# Side-chain preferences of a minibinder against citrate lyase holo-[acyl-carrier protein] synthase

The target is citrate lyase holo-[acyl-carrier protein] synthase from Clostridia, or possibly one domain of it: MNMIREISLQELLRARELRAARQKELINKYQACLISFMVNTPGKFKLTVLSKKIHDEGSKVLRETFEKEYIFPIYQEVHKKATGIESFILVNMDEIKLKKILVEIEDNHLLGRLFDFDVINKEYQNISRQTIKKRGRRCLLCKDQAAVCVRSQKHSYEELLEKINTISKEYFNMMSG

The starting design is a 76-residue minibinder: MRLYETKYAYILEVTYKDGTVITIITHKGFPENIKKLLKFIEDEYKETLEKLKKEPDPELEAYAEGLKAFIDMLKQ

Predicted starting complex, target first:
Amino acid sequence: MNMIREISLQELLRARELRAARQKELINKYQACLISFMVNTPGKFKLTVLSKKIHDEGSKVLRETFEKEYIFPIYQEVHKKATGIESFILVNMDEIKLKKILVEIEDNHLLGRLFDFDVINKEYQNISRQTIKKRGRRCLLCKDQAAVCVRSQKHSYEELLEKINTISKEYFNMMSG
Amino acid sequence: MRLYETKYAYILEVTYKDGTVITIITHKGFPENIKKLLKFIEDEYKETLEKLKKEPDPELEAYAEGLKAFIDMLKQ
Repeated sequence: MNMIREISLQELLRARELRAARQKELINKYQACLISFMVNTPGKFKLTVLSKKIHDEGSKVLRETFEKEYIFPIYQEVHKKATGIESFILVNMDEIKLKKILVEIEDNHLLGRLFDFDVINKEYQNISRQTIKKRGRRCLLCKDQAAVCVRSQKHSYEELLEKINTISKEYFNMMSG
Repeated sequence: MRLYETKYAYILEVTYKDGTVITIITHKGFPENIKKLLKFIEDEYKETLEKLKKEPDPELEAYAEGLKAFIDMLKQ
């Protein structure tokens, strides 16, 4: 089957339901905080050659960060689906410290605005940036918060995709030397 | 179903009919998680053998052989 295809709203909503259910199952099973990792993919194509490369890079950055911070994942599960790649990582540590570490990656890595890291604690609560007194995620194209731009439909999908391609080409060309 | 061993982890990769691939990464430093993975695979193996008792199926036999090989690897 060709996994690179347009994804309907119904498919995305179902994927979201399944993801939430799996998060709860894994948290219950391992009794630990969960990192949910996805790549921000505007538009109807959620699994592409580029989005996979970005997800692989985000996974690499997570591993490097875990090594630096002496974080030892208990369990990791990756779902590669037409609706996108979903990573679930169980870590037994304080959720506030974990969220701060992940937000540092999102804010400072060259691809960081494309990484969507959610932290869900043992009580099934999503730890927000507000909880750790950090600003919302920045928009790819402007100085506003991403949520504001999405609500106002300030940028077209084409503009967002072009920016993603530009940032990604620059990053991966630099890494390949 | 594909099985990998890395320096630090056991990796189980399952491909479904719709093209979905689920990868499970179990770190070698967590014996309790290795036990849970082993239990899951043993249950799948037992269920597969029960199906084979009811009806022979060469593809299911190959699947069972793969599960057994993975069980043996995890018990090392």

The site centres on an exposed target β-strand. Val21, Thr23 and Ile25 of the binder's third strand form backbone hydrogen bonds with target Lys80, Val78 and Gln76, while binder Ile22 and Ile24 rest against target His79 and Tyr75. In the following loop, binder Phe30 meets target Phe72, Pro73 and Ile74. Asn33, in the binder's first helix, touches target Tyr30 and hydrogen-bonds to the backbone of target Ile74.

All structures and binding outcomes here are computational predictions rather than measurements. Each design is made from the best one so far, called the parent.

## 1. Asp18Glu

Binder Asp18 lies in a loop and grazes target Met1 and Met3. When Asp18Glu is introduced, predicted binding declines. Glu18 makes no lasting contact, and the binder moves, separating its Phe30 from target Pro73 and Ile74. Since the charge is unchanged, the added length is the likelier cause.

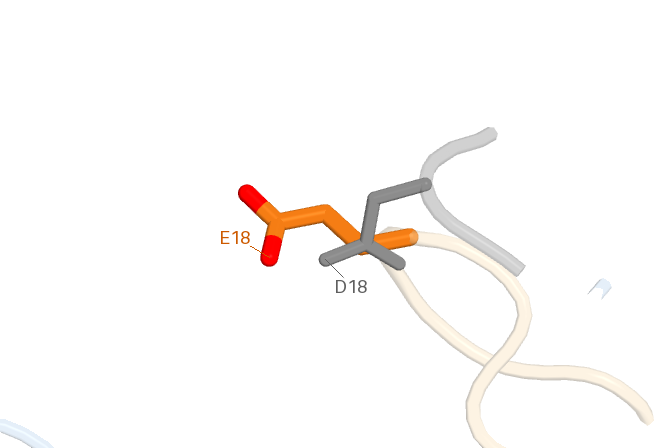
Asp18Glu, with the old side chain gray and the new one orange; target residues, blue in other close-ups, are too distant to draw. These views use one predicted model apiece and draw its polar contacts as dashes; only those that persist from model to model count as bonds in the text.

## 2. Lys36Leu

Lys36, in the binder's first helix, lightly touches target Lys29 and Tyr30. The binder bearing Lys36Leu is predicted to bind about as well as the parent, which is retained. Leu36 lies against target Tyr30 and binder Phe40 reaches target Lys29, but binder Phe30 and Asn33 lose some packing. These changes may cancel.

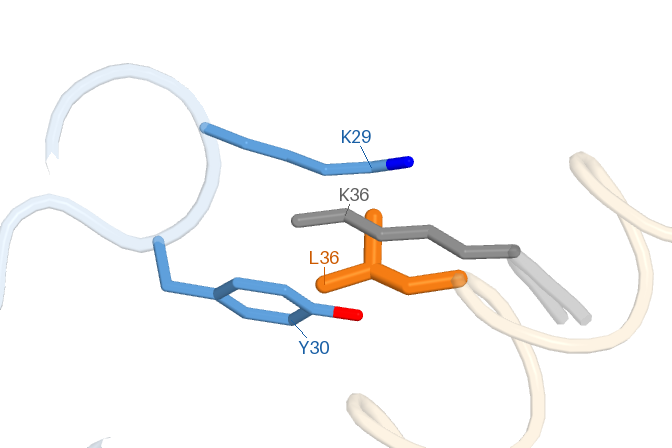
Lys36Leu beside target Lys29 and Tyr30.

## 3. Asp18Gln

Asp18Gln replaces the loop aspartate near target Met1 and Met3 with a longer, neutral amide. Modelled recognition of the target is poorer than in the parent. Gln18 finds no stable partner, and the binder shifts, losing the same packing as with glutamate. The extra methylene common to both may suit this loop poorly.

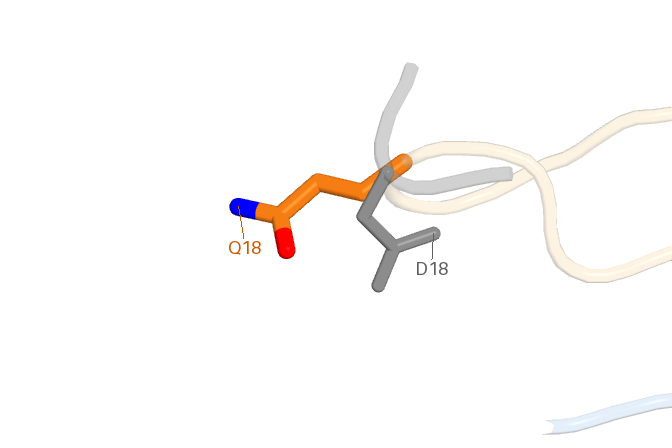
Asp18Gln, with no target residue near enough to draw.

## 4. His27Phe and Gly29Glu

His27, on the binder's third strand, only brushes target Pro73, and Gly29 in the next loop has no persistent contact. With both mutations applied, predicted binding is enhanced, and this design becomes the parent.

Phe27 extends across target Pro73, Ile74, Tyr75 and Gln76, while Glu29 leans on target Phe72. A larger, less polar ring plausibly covers this mostly hydrophobic stretch better than histidine, although the comparison cannot divide the credit between the mutations.

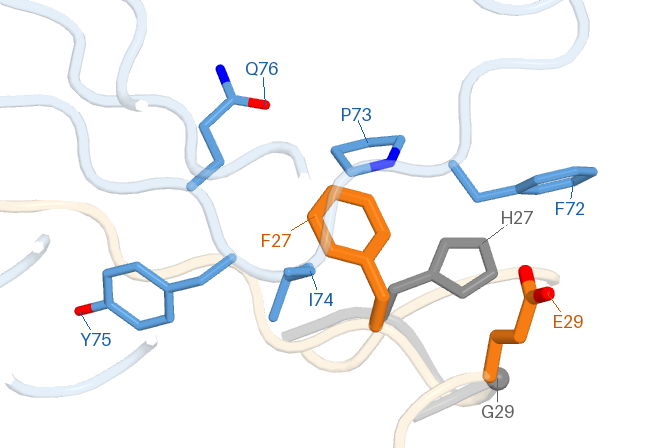
His27Phe and Gly29Glu with target Phe72 through Gln76.

## 5. Asp18Met and Ile22Arg

This design alters binder Asp18, near the target's amino terminus, and binder Ile22, which rests on target His79. Predicted affinity after Asp18Met and Ile22Arg stands far below that of the parent. The binder cannot be placed reliably, so contacts offer no explanation. Losing a strand-favoring hydrophobic residue at position 22 could be costly, as could lengthening residue 18.

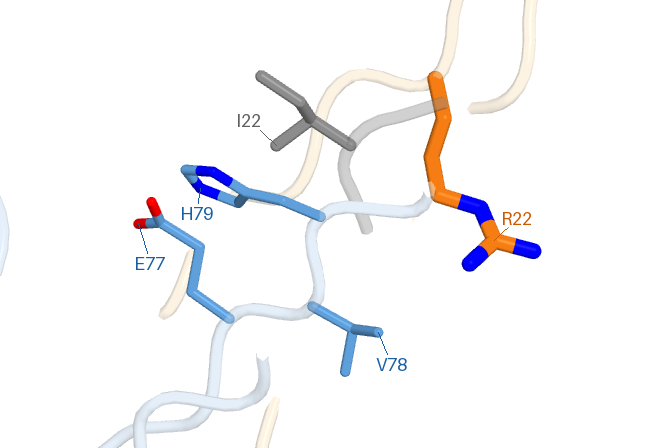
Ile22Arg, laid onto the parent's pose, with target Glu77, Val78 and His79.

## 6. Thr23Met and Glu29Ile

Binder Thr23 pairs through its backbone with target Val78, and binder Glu29 contacts target Phe72. When Thr23Met and Glu29Ile are introduced, computed binding falls sharply. Both new residues keep those interactions, so the contacts do not account for the loss. Threonine's preference for strands or glutamate's compatibility with solvent may matter, but neither is tested alone.

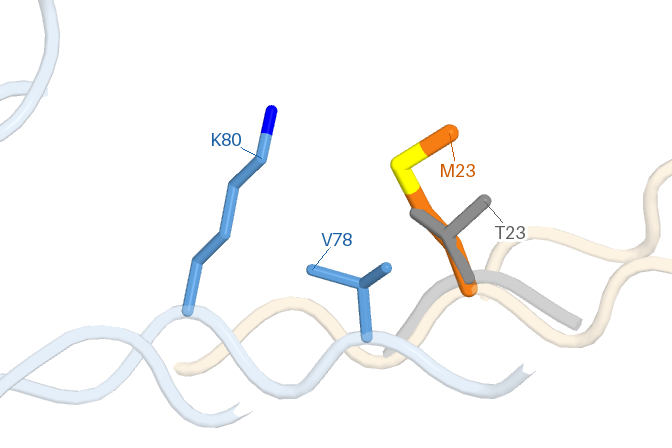
Thr23Met with target Val78 and Lys80.

## 7. Val21Glu and Phe30Asn

In the parent, binder Val21 pairs with the backbone of target Lys80, and binder Phe30 touches target Ile74. The binder bearing Val21Glu and Phe30Asn is predicted to bind far worse. Glu21 keeps the hydrogen bond and also lies along target Lys80, whereas Asn30 disengages. Loss of the loop's aromatic ring, a less stable strand without valine, or both could be responsible.

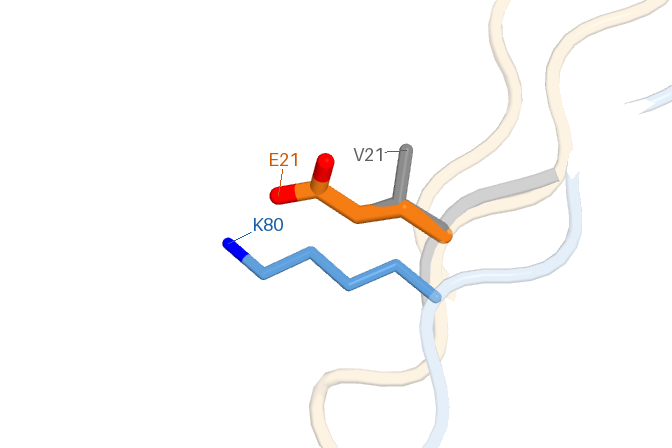
Val21Glu beside target Lys80.

## 8. Asn33Met

From the binder's helix, Asn33 hydrogen-bonds to the backbone of target Ile74. In the Asn33Met variant, predicted recognition is poorer than in the parent. Met33 contacts target Phe72 instead, and binder Phe30 leaves target Ile74. Methionine cannot reproduce the amide's hydrogen bond, and new contacts, including a salt bridge from binder Glu44 to target Arg22, apparently fail to compensate.

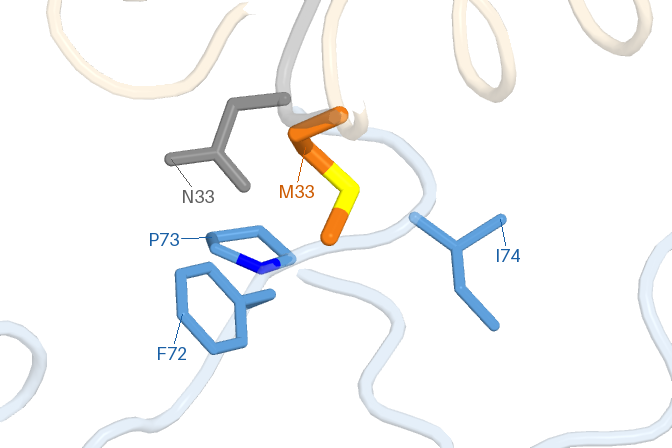
Asn33Met with target Phe72, Pro73 and Ile74, the parent laid onto the new pose.

## 9. Phe27Ile

Binder Phe27 spans target Pro73 through Gln76, and Phe27Ile replaces its ring with a branched aliphatic group. This variant is expected to associate far less readily than the parent. No dependable bound arrangement emerges, but the result suggests that hydrophobicity alone is insufficient here.

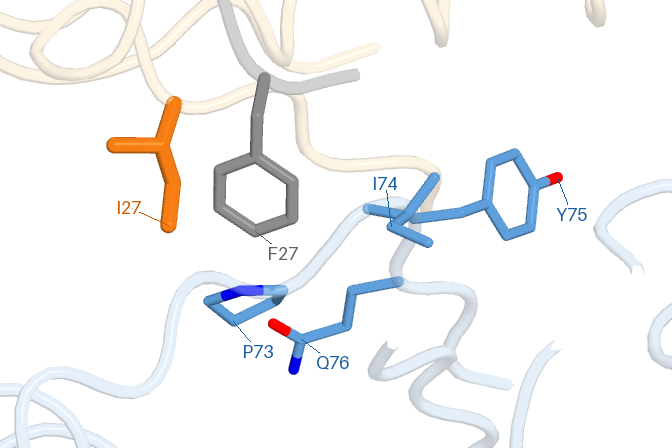
Phe27Ile with target Pro73, Ile74, Tyr75 and Gln76.

## 10. Leu37Ser

Leu37, in the binder's first helix, does not consistently touch the target. With Leu37Ser applied, predicted binding is greatly enhanced, and the mutation is carried forward.

Ser37 hydrogen-bonds to target Tyr30. Binder Thr26 now meets target Tyr75, and binder Phe40 meets target Leu26. At target Ile74, binder Asn33 trades its hydrogen bond for packing and binder Phe30 withdraws. The small hydroxyl-bearing side chain probably lets the helix settle more favorably while giving the tyrosine a polar partner.

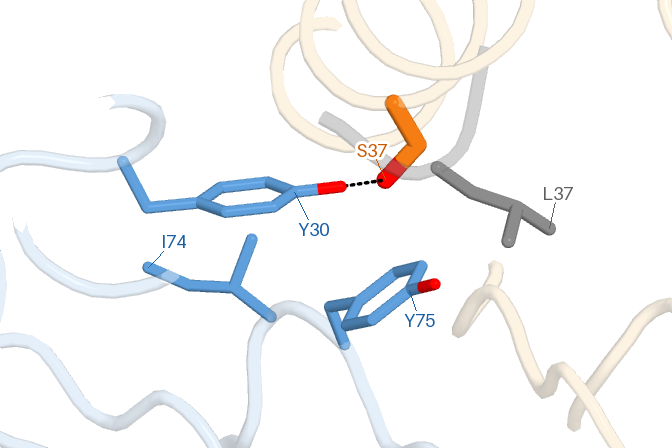
Leu37Ser with target Tyr30, Ile74 and Tyr75, the earlier binder laid onto the new pose.

## 11. Thr26Val

Thr26, on the binder's third strand, sits against target Tyr75. Computed affinity after Thr26Val stands above that of the parent, which this design replaces. Val26 only skims target Ile74 and Tyr75, so direct contact does not explain the gain. Exchanging a hydroxyl for a methyl preserves β-branching and may improve packing within the binder.

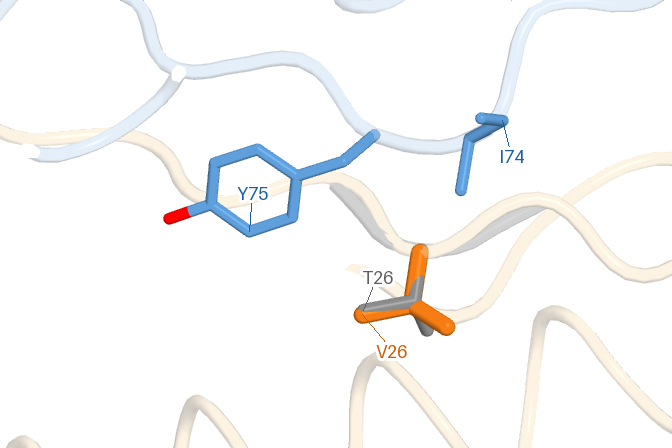
Thr26Val with target Ile74 and Tyr75.

## 12. Ser37Ile

Binder Ser37 hydrogen-bonds to target Tyr30. When Ser37Ile is introduced, modelled binding declines. Ile37 touches target Tyr30 and Ile74, but the hydrogen bond is gone. Binder Phe27 and Asn33 also lose their hold on target Ile74, including a backbone hydrogen bond from Phe27. Together with the leucine result, this suggests that hydrophobic bulk here displaces more useful interactions.

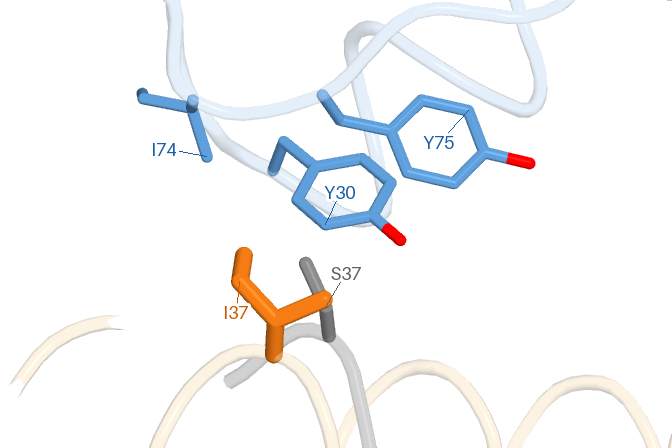
Ser37Ile with target Tyr30, Ile74 and Tyr75.

## 13. Asp18Asn

Binder Asp18 makes only glancing contact with target Met3. The binder bearing Asp18Asn is predicted to bind about as well as the parent, and aspartate is kept. Asn18 retains the same faint contact. Length therefore seems more important than charge, although glutamate and glutamine were tested in an earlier parent.

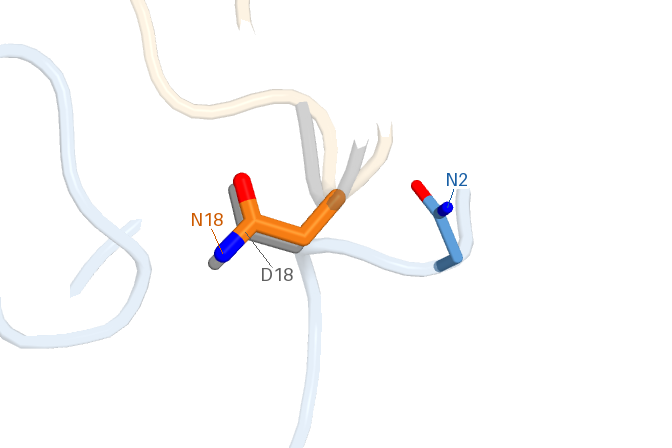
Asp18Asn near target Asn2.

## 14. Phe27Leu

Binder Phe27 covers target Pro73 through Gln76 and shares a backbone hydrogen bond with target Ile74. In the Phe27Leu variant, predicted recognition is far poorer than in the parent. Leu27 reaches only target Pro73, and the hydrogen bond disappears. As with isoleucine, an aliphatic group seems unable to replace the broad, flat ring.

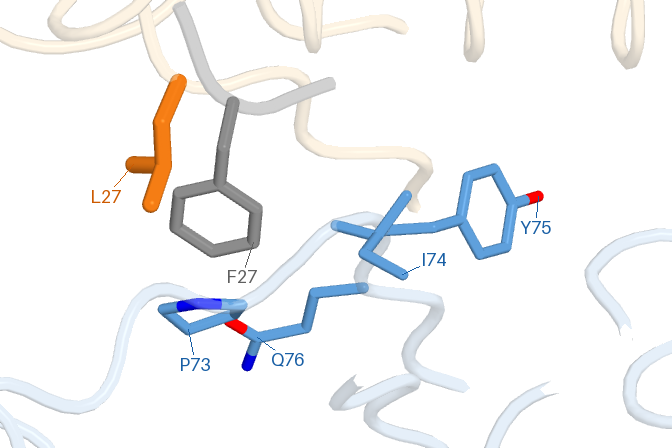
Phe27Leu with target Pro73 through Gln76.

## 15. Phe27Tyr and Lys36Leu

Binder Phe27 lies along the target strand, while binder Lys36 now rests on target Tyr30 and hydrogen-bonds to its backbone. Predicted affinity after Phe27Tyr and Lys36Leu stands roughly level with that of the parent, so neither is adopted.

Tyr27 preserves the phenylalanine's interactions and adds a hydrogen bond to target Gln76. Leu36 stays against target Tyr30 without the lysine's hydrogen bond. Both mutations may be neutral, as Lys36Leu was earlier, or their effects may offset.

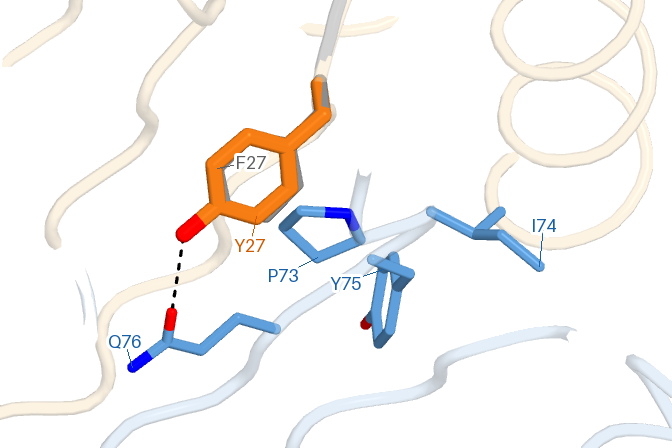
Phe27Tyr with target Pro73, Ile74, Tyr75 and Gln76.

## What the target favors

The best design overall is design 11, which carries Thr26Val, His27Phe, Gly29Glu and Leu37Ser and is predicted to bind far better than the starting design.

Its sequence is: MRLYETKYAYILEVTYKDGTVITIIVFKEFPENIKKSLKFIEDEYKETLEKLKKEPDPELEAYAEGLKAFIDMLKQ

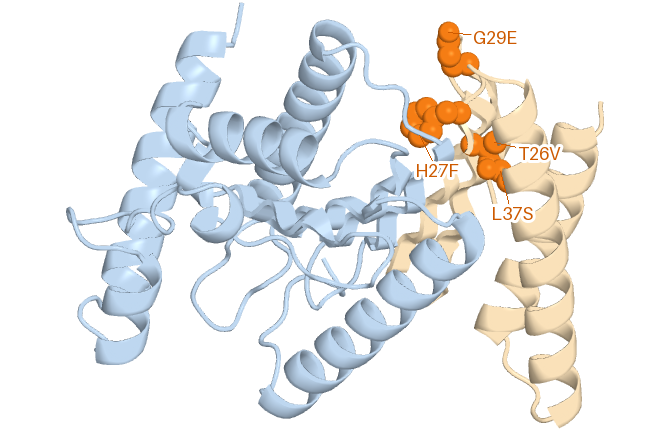
The final complex, with the target pale blue, the binder pale orange and side chains that differ from the start as orange spheres.

The predictions favor a binder that pairs with the target strand through the backbones of its residues 21, 23, 25 and 27, with Ile22 and Ile24 against target His79 and Tyr75. Binder Glu29 and Phe30 cover target Phe72. From the binder's helix, Phe40 contacts target Leu26, Lys29, Tyr30 and Tyr75, while Glu44 and Glu47 form salt bridges with target Arg22 and Lys29, despite lying near the like-charged target Glu25. These last helix positions were not varied.

The clearest predicted preferences are for an aromatic ring at binder position 27 (phenylalanine, with tyrosine apparently tolerated) and a small polar residue at 37. Valine is favored over threonine at 26, asparagine over methionine at 33, and a short aspartate or asparagine at 18, whereas 36 accepts lysine or leucine.

The predictions disfavor aliphatic residues at binder position 27, hydrophobic bulk at 37 and longer side chains at 18. They also counsel caution in replacing the binder's β-branched residues at 21 to 23 or its loop residues at 29 and 30, although those large losses come only from paired mutations.